Target, an antibiotic biosynthesis monooxygenase from Maritimibacter: MYKFIITIDCVPGGREKILARAPVAQAATRAEAGCLQYDFFACTDKPERLVFVETWQDRAAHDFHMEQGHTKDFIAFHEQFHDRLVFETVQPATDQ

Starting binder, a nanobody numbered sequentially along its chain: EVQLVESGGGLVQAGGSLRLSCVASGIDISNLWLAWYRQPPGNERDWVATIWLRYTYYADSVKGRFTVSRDNAKNTLYLQMNSLEPEDTATYYCWDKNNRIWGQGTLVTVSS

Computed backbone of the complex, before any changes:
């Protein structure tokens, strides 16, 4: 399982424009066999902060996603709205 | 501190090629979300290309002509620019999106 969080602080108006395309991007991505989660979240009190939460069956499933035309098009679209971007991988909690 | 320093700009005739370098110091670029932007004279900064890990993305205006790459051992981001056109004339900047750090820019002038 490969899980990560991407936080984007957008330029003014950028979050709204990205979220307008979110339903199409989520539908295309969730149709990929290795996609377990592909969710967008808007921060309640930071109007330009957007969070992507993604879970993939494995790294190969994410690599396949990154090669898809719809993914490349969406990234090229939202690139123009970035002010800051942070990428973080996560692991499930364990009783170890 | 953390710095990004572009080099490799200059005057080139249309149809020519240039390779820009962006050398980072004070930070490891291997996992950063890095971009090239350009500012044509009298215009706003436009996105050119992005690299993250092994993934690359390009603005429509440069697809097939420009290639972004990274040498992690040299802590350096590159932009290979082929088939240059007068419309590519701009100051080119590298940008570290994780830390919101811009380089100083390197001027590219493409003569007709």
């Amino acid at each position: 399982m490969y899980k990560f969080i991407i936080t984007i602080d957008c330029v003014p108006g950028g979050r709204e424009k990205i979220l307008a395309r979110a339903p199409v991007a989520q539908a295309a991505t969730r149709a990929e066999a290795g996609c377990l989660q592909y969710d967008f979240f808007a921060c309640t009190d930071k109007p330009e902060r957007l969070v992507f939460v993604e879970t993939w069956q494995d790294r190969a499933a994410h690599d396949f996603h990154m090669e898809q035309g719809h993914t490349k098009d969406f990234i090229a679209f939202h690139e123009q709205f970035h002010d800051r971007l942070v990428f973080e991988t996560v692991q499930p909690a364990t009783d170890q | 501190e953390v710095q990004l320093v572009e080099s490799g700009g200059g005057l080139v005739q249309a149809g020519g090629s240039l390779r820009l370098s962006c050398v980072a110091s004070g930070i490891d670029i291997s996992n950063l979300w890095l971009a090239w932007y350009r500012q044509p004279p009298g215009n706003e900064r436009d996105w050119v290309a992005t690299i993250w890990l092994r993934y690359t993305y390009y603005a429509d205006s440069v697809k097939g002509r420009f290639t972004v790459s990274r040498d992690n051992a040299k802590n350096t981001l590159y932009l290979q620019m082929n088939s240059l056109e007068p419309e590519d004339t701009a100051t080119y900047y590298c940008w570290d999106k994780n830390n919101r750090i811009w380089g100083q820019g390197t001027l590219v002038t493409v003569s007709s």

The site spans a helical stretch of the target, including His62, Asp63, Met66, Glu67, Ile75 and Glu79, and continues through His82 into a strand running from Asp83 to Phe87. The binder's CDR2 faces mainly the helical part, while CDR3 meets Glu79, His82 and the strand. Nothing here is measured in a lab: all structures and outcomes are computed predictions.

## Candidate 1: two CDR2 tyrosines

Problem: Binder Tyr55 rests against target His62 and Met66 and hydrogen-bonds to Asp63, while binder Tyr57 touches Met66 and Ile75. What do p.Tyr55Phe and p.Tyr57Gln do together?

Solution: They bring a large predicted loss, with no reliable pose. A hydroxyl and an aromatic ring disappear at once, so neither can be singled out.

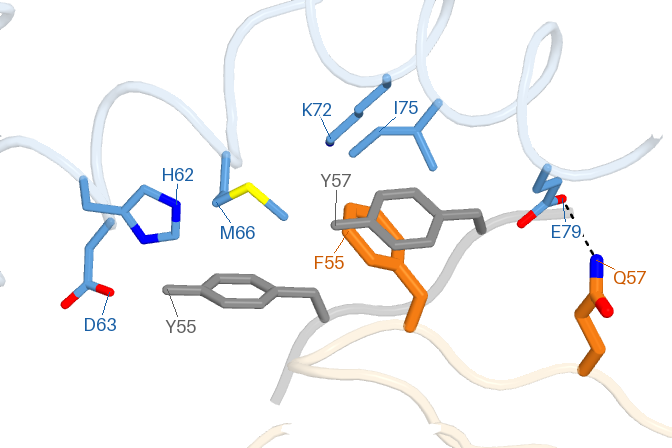
Mutations p.Tyr55Phe and p.Tyr57Gln near target His62, Asp63, Met66 and Ile75, with old side chains gray, new ones orange and target residues blue. Throughout, dashed lines are the polar contacts of just the one model drawn; the text counts only contacts that most of the models share.

## Candidate 2: histidine in CDR1

Problem: Binder Ala35 just grazes target Glu79. How does p.Ala35His fare?

Solution: It scores far below the parent sequence, and its placement is uncertain. There may be too little room for a ring beside Glu79.

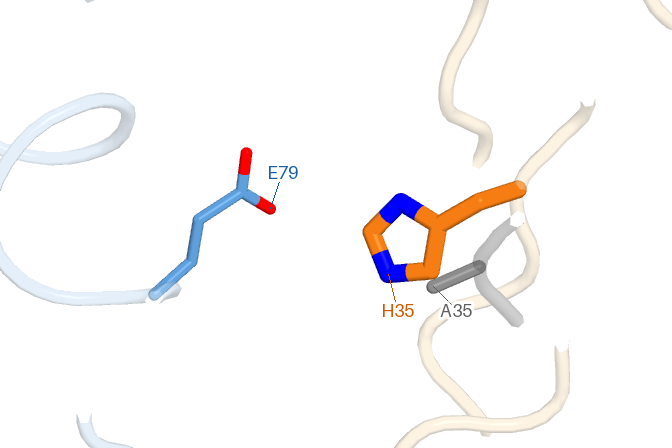
Mutation p.Ala35His beside target Glu79.

## Candidate 3: tryptophan at 55

Problem: Binder Tyr55 contacts target His62, Asp63 and Met66. What follows from p.Tyr55Trp?

Solution: It comes out ahead in the prediction and becomes the parent sequence. The indole lies against all those residues and hydrogen-bonds to Glu67, so it probably covers this helical surface better.

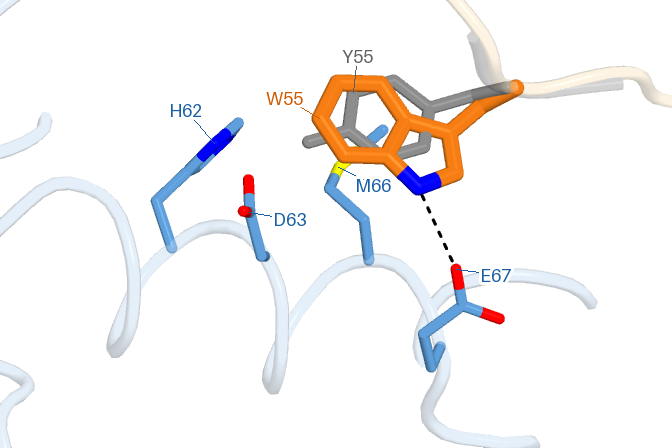
Mutation p.Tyr55Trp with target His62, Asp63, Met66 and Glu67.

## Candidate 4: a charge at 57

Problem: Binder Tyr57 now leans on target Ile75. What is the effect of p.Tyr57Arg?

Solution: The result is a predicted loss. Arg57 forms a salt bridge with target Glu79, but the pose shifts. Binder Asn31 and Trp33 gain contacts, while Trp47 leaves Ala76 and Glu79, and Thr50 loses its hydrogen bond to Glu79. The new charge pair seems to cost more than it brings.

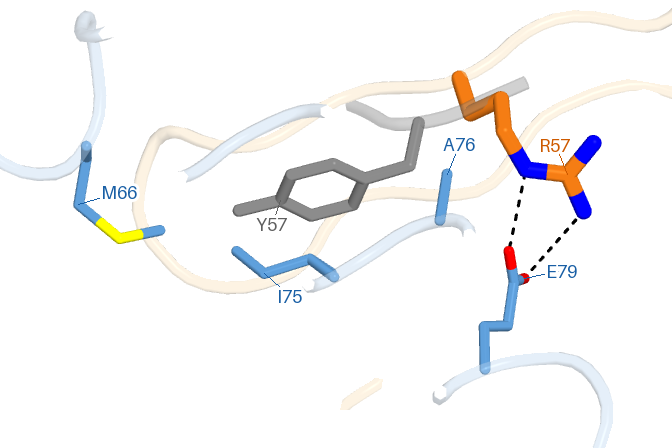
Mutation p.Tyr57Arg with target Met66, Ile75, Ala76 and Glu79.

## Candidate 5: two tryptophans

Problem: Binder Trp55 covers target His62, Asp63 and Met66 and bonds to Glu67, and binder Trp95 in CDR3 touches Asp83. How do p.Trp55Phe and p.Trp95Phe compare?

Solution: The pair scores above the parent sequence, and both are carried forward. Phe55 lies against Asp63, Met66 and Glu67, while Phe95 only brushes Asp83. Binder Tyr57 now touches Met66 and hydrogen-bonds to its backbone. Smaller rings may let the binder settle closer, though this candidate cannot divide the credit.

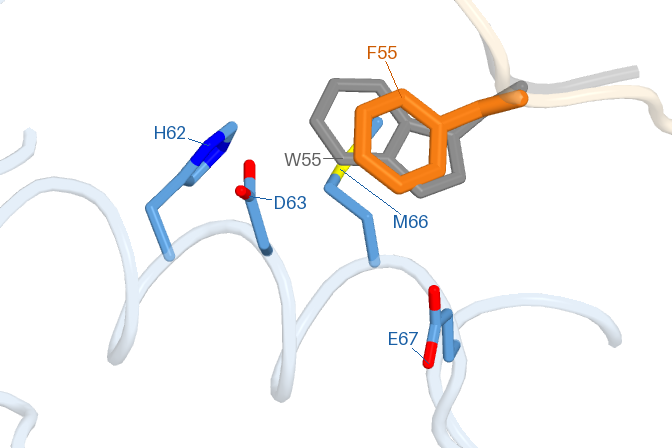
Mutation p.Trp55Phe with target His62, Asp63, Met66 and Glu67.

## Candidate 6: positions 33 and 95

Problem: Binder Trp33 in CDR1 meets target Leu85, and binder Phe95 skims Asp83. What happens with p.Trp33Leu and p.Phe95Ser?

Solution: The candidate falls far behind in the prediction, without a dependable pose. Lost packing at Leu85 or a small polar residue at 95 could each be responsible.

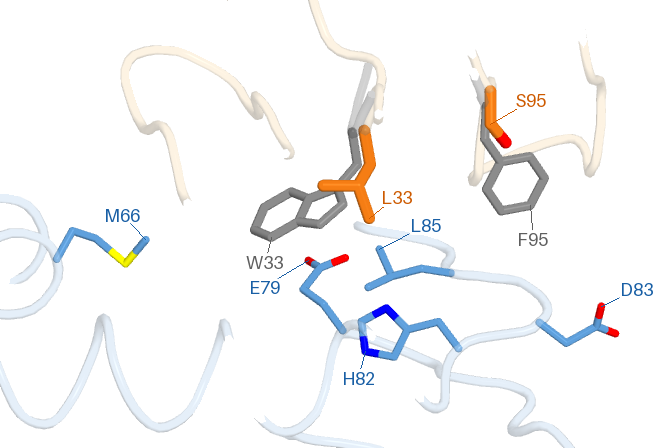
Mutations p.Trp33Leu and p.Phe95Ser near target Asp83 and Leu85.

## Candidate 7: tyrosine at 55

Problem: Binder Phe55 sits against target Asp63, Met66 and Glu67. What does the hydroxyl added by p.Phe55Tyr do?

Solution: This candidate scores below the parent sequence. Tyr55 hydrogen-bonds to Asp63 and still touches Met66, but leaves Glu67, and binder Tyr57 loses its hold on Met66. The hydroxyl may tie the ring in a less favorable position.

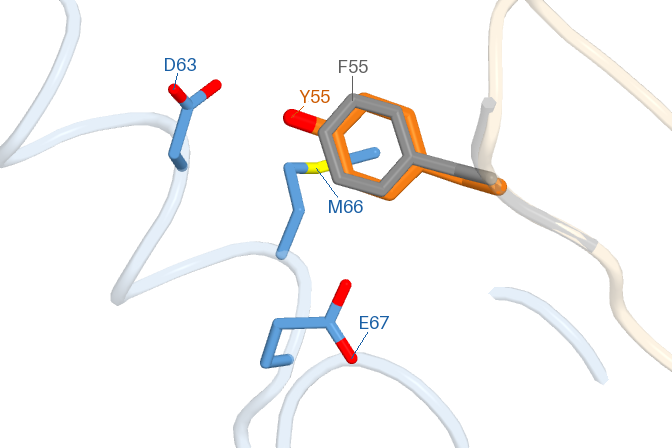
Mutation p.Phe55Tyr with target Asp63, Met66 and Glu67.

## Candidate 8: positions 57 and 58

Problem: Binder Tyr57 touches target Met66, Lys72 and Ile75 and bonds to the Met66 backbone, while binder Tyr58 scarcely reaches Ala76. How do p.Tyr57Met and p.Tyr58Gln fare?

Solution: Together they give a predicted loss. Met57 keeps only Ile75, Gln58 makes no lasting contact, and binder Phe55 slips off Glu67. A flexible chain may fill the space at 57 less well than a ring, though the mutation at 58 could also contribute.

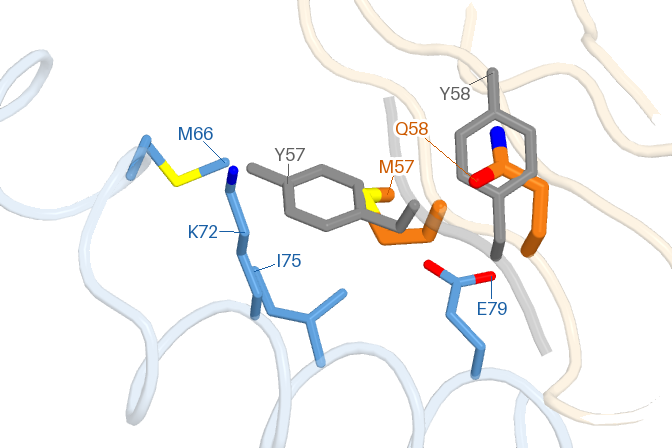
Mutations p.Tyr57Met and p.Tyr58Gln near target Met66, Lys72 and Ile75.

## Candidate 9: the hydroxyl at 57

Problem: Binder Tyr57 bonds to the backbone of target Met66 and rests among Met66, Lys72 and Ile75. What changes with p.Tyr57Phe?

Solution: The prediction is about level, and Tyr57 stays. Phe57 keeps the same packing without the hydrogen bond, and the backbone of binder Thr56 gains a bond to Lys72. The ring appears to matter more than its hydroxyl.

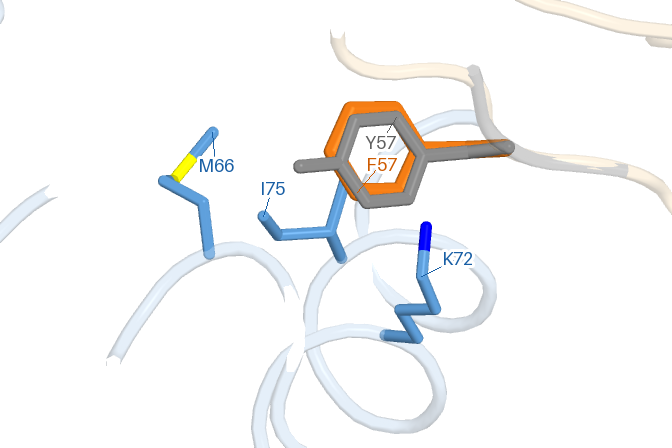
Mutation p.Tyr57Phe with target Met66, Lys72 and Ile75.

## Candidate 10: two positive charges

Problem: Binder Arg54 forms a salt bridge with target Asp63. Binder Lys97 forms one with Glu79, hydrogen-bonds to His82 and the Glu79 backbone, and pairs backbone to backbone with Leu85. What comes of p.Arg54Gly and p.Lys97Val?

Solution: The predicted loss is large, and no trustworthy pose emerges. Removing both positive charges from an acidic site is a plausible cause, but their shares are unknown.

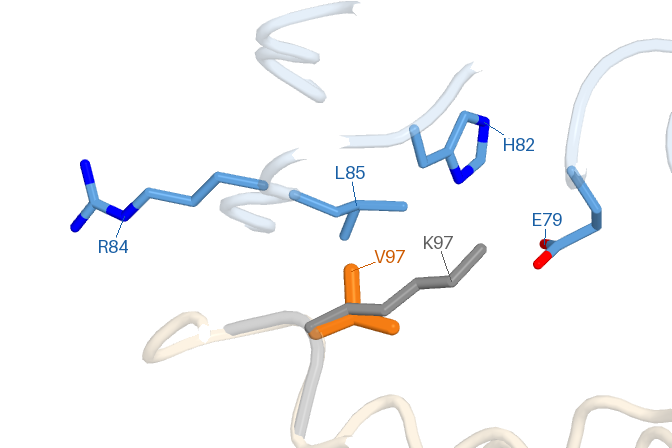
Mutation p.Lys97Val, laid onto the parent pose, with target Glu79, His82, Arg84 and Leu85.

## Candidate 11: arginine at 97

Problem: Binder Lys97 engages target Glu79, His82 and Leu85. How does p.Lys97Arg, which keeps the charge, compare?

Solution: It comes out behind in the prediction. Arg97 retains the salt bridge and backbone pairing and also touches Arg84 and Leu85. However, it bonds to the backbone of His82 instead of the side chain and loses the Glu79 backbone bond. Its broad tip probably fits less neatly than lysine's compact amine.

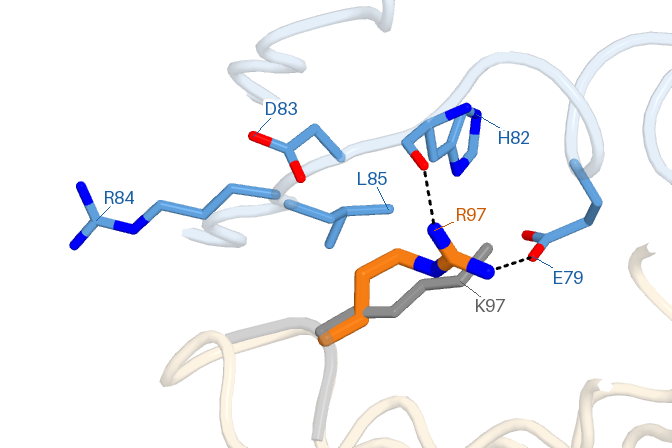
Mutation p.Lys97Arg with target Glu79, His82, Arg84 and Leu85.

## Candidate 12: glycine at 97

Problem: Binder Lys97 holds target Glu79 and His82 through its side chain and Leu85 through its backbone. What does p.Lys97Gly do?

Solution: It scores far below the parent sequence, with no convincing pose. Glycine removes the side-chain contacts and may also loosen the backbone.

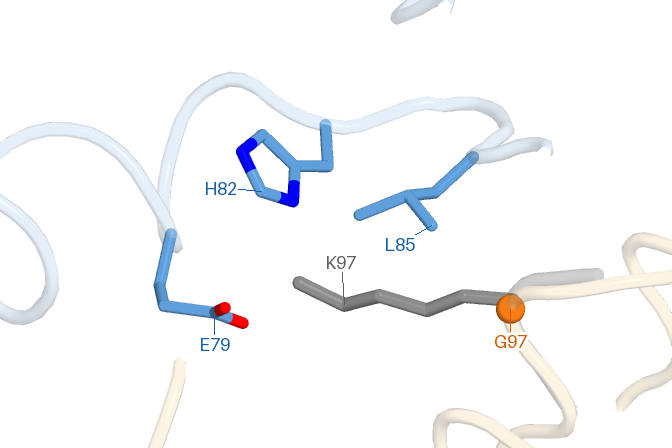
Mutation p.Lys97Gly, laid onto the parent pose, with target Glu79, His82 and Leu85.

## Candidate 13: isoleucine at 97

Problem: Binder Lys97 also lies against target His82 as it bonds to Glu79. What about the hydrophobic replacement p.Lys97Ile?

Solution: A large predicted loss follows, and the pose is unresolved. Nonpolar bulk apparently cannot replace a charged group reaching Glu79.

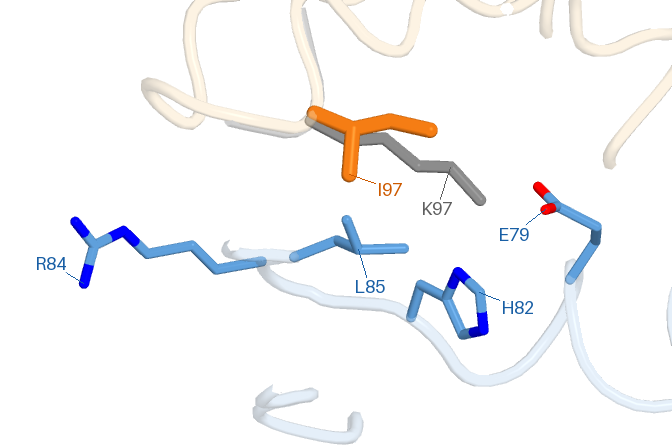
Mutation p.Lys97Ile, laid onto the parent pose, with target Glu79, His82, Arg84 and Leu85.

## Candidate 14: isoleucine at 55

Problem: Binder Phe55 spans target Asp63, Met66 and Glu67. How does p.Phe55Ile fare?

Solution: It lands far behind in the prediction and cannot be placed reliably. Hydrophobicity alone seems insufficient, perhaps because a short, branched chain lacks a ring's flat face and reach.

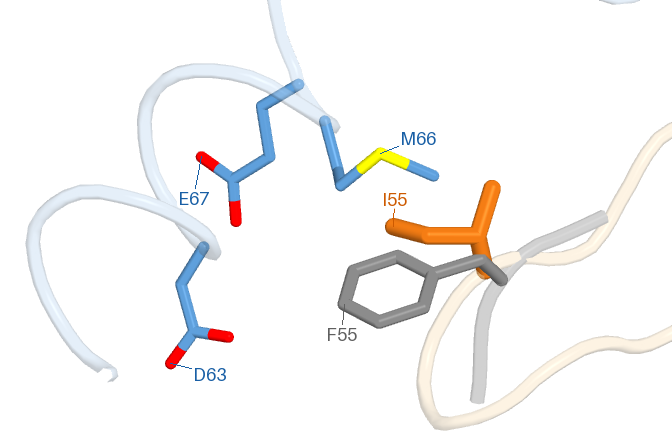
Mutation p.Phe55Ile with target Asp63, Met66 and Glu67.

## Candidate 15: phenylalanine at 33

Problem: Binder Trp33 rests on target Leu85. What is the effect of p.Trp33Phe?

Solution: It scores below the parent sequence. Phe33 touches both Leu85 and Phe87, but binder Tyr57 and Asn98 lose their hydrogen bonds to the backbones of Met66 and Leu85, respectively. The larger indole may help seat both loops.

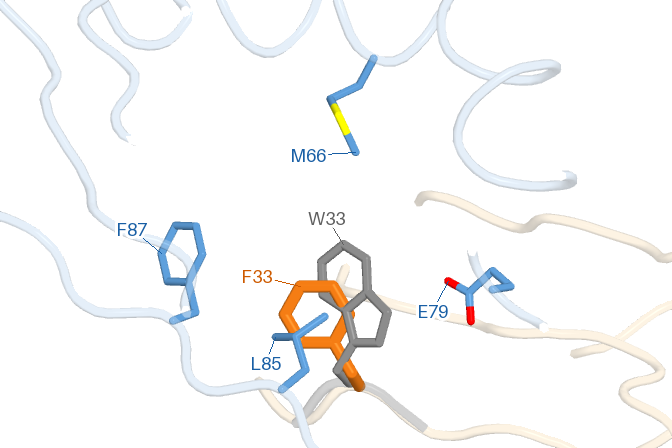
Mutation p.Trp33Phe with target Met66, Glu79, Leu85 and Phe87.

## Candidate 16: glutamine at 97

Problem: Binder Lys97 makes both ionic and hydrogen bonds at target Glu79 and His82. What happens with the polar, neutral p.Lys97Gln?

Solution: The predicted loss is large, and the pose is uncertain. Glutamine can donate hydrogen bonds, so the missing charge, and perhaps the shorter reach, are the likely causes.

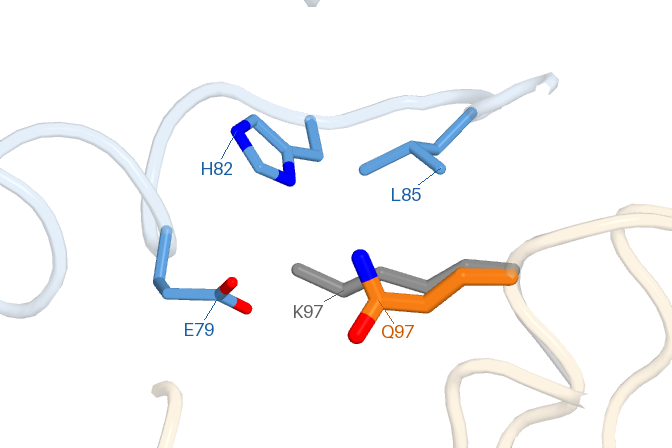
Mutation p.Lys97Gln, laid onto the parent pose, with target Glu79, His82 and Leu85.

## Candidate 17: polar residues at 57 and 58

Problem: Binder Tyr57 contacts target Met66, Lys72 and Ile75, and binder Tyr58 grazes Ala76. What do p.Tyr57Gln and p.Tyr58Ser do?

Solution: They score far below the parent sequence and yield no credible pose. As in candidate 1, glutamine may suit the largely nonpolar patch at 57 poorly, but neither candidate tests it alone.

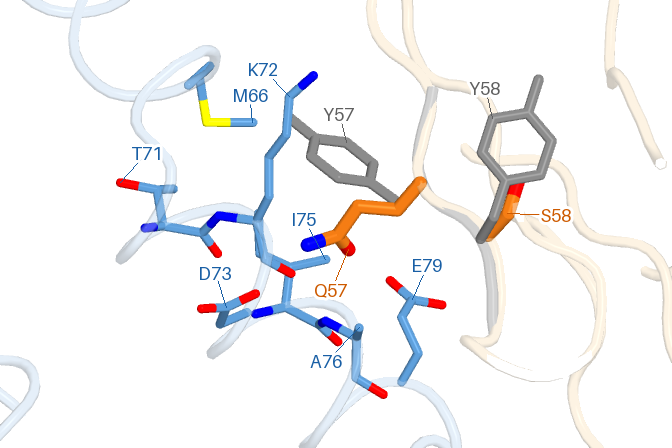
Mutations p.Tyr57Gln and p.Tyr58Ser, laid onto the parent pose, near target Met66, Lys72, Ile75 and Ala76.

## Candidate 18: ring size at 55

Problem: Binder Phe55 touches target Asp63, Met66 and Glu67. How does p.Phe55Trp fare with Phe95 present?

Solution: The prediction is essentially unchanged, so Phe55 stays. Trp55 covers Asp63 and Met66, while binder Tyr57 loses its Met66 contacts. Either ring seems acceptable, which suggests that candidate 5 owes its gain mainly to position 95.

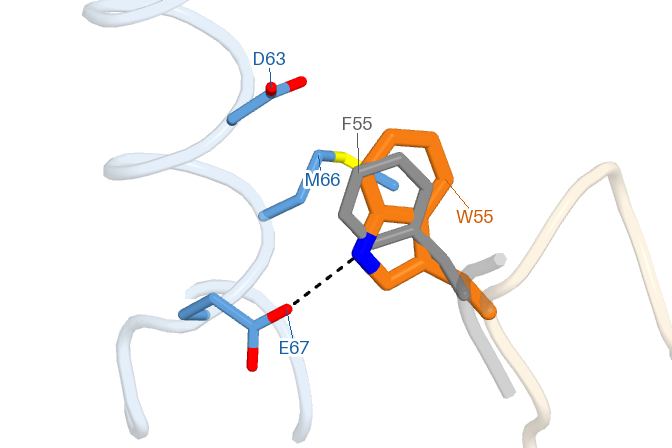
Mutation p.Phe55Trp with target Asp63, Met66 and Glu67.

## Candidate 19: valine at 95

Problem: Binder Phe95 makes only glancing contact with target Asp83. What follows from p.Phe95Val?

Solution: It brings a large predicted gain and becomes the parent sequence. Val95 has no persistent target contact itself. Binder Trp33 now reaches Ile75, and Lys97 gains contact with Asp83 and a bond to the His82 backbone. Binder Thr50 loses its packing against Glu79, and Asn98 its bond to the Leu85 backbone. The effect looks indirect: less bulk may let neighboring residues seat better.

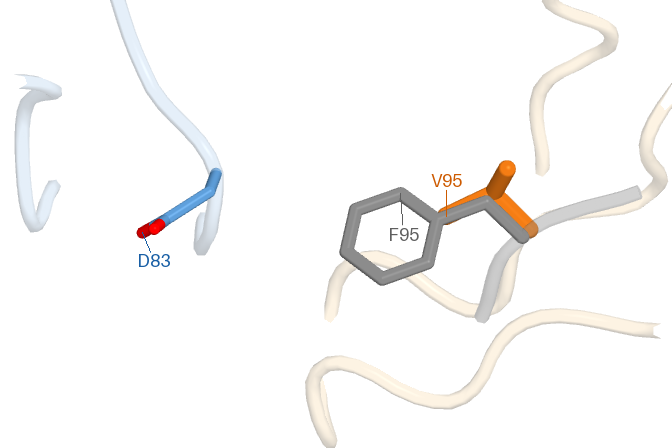
Mutation p.Phe95Val with target Asp83.

## The resulting design

Candidate 19 is the best overall. It carries p.Tyr55Phe and p.Trp95Val, scores far above the starting binder and has a confidently predicted interface.

Final sequence: EVQLVESGGGLVQAGGSLRLSCVASGIDISNLWLAWYRQPPGNERDWVATIWLRFTYYADSVKGRFTVSRDNAKNTLYLQMNSLEPEDTATYYCVDKNNRIWGQGTLVTVSS

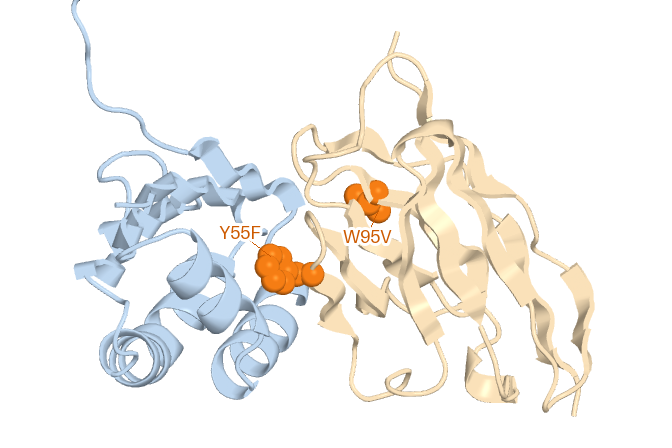
The whole final complex, with the target pale blue, the binder pale orange and side chains that differ from the start as orange spheres.

## What this target wants

The predictions favor lysine at binder position 97, pairing with target Glu79 and His82 while its backbone meets Leu85. Arginine does less well, and every neutral replacement tried does far worse. Binder Tyr37, Trp47 and Thr50 also gather around Glu79. Binder Arg54 forms salt bridges with Asp63 and Glu67, and Arg100 with Asp9 and Asp83, though neither is tested alone.

Aromatic side chains carry most of the modelled packing. Tryptophan is favored at binder 33, where it reaches target Met66, Ile75, Leu85 and Phe87, and the untested Trp52 covers His62, Met66 and Phe87. Position 55 prefers phenylalanine or tryptophan, and 57 takes tyrosine or phenylalanine. At 95, compact, nonpolar valine is favored over a ring.

The predictions argue against histidine at binder 35, tyrosine or especially isoleucine at 55, and arginine at 57, where an added salt bridge comes with a shifted pose.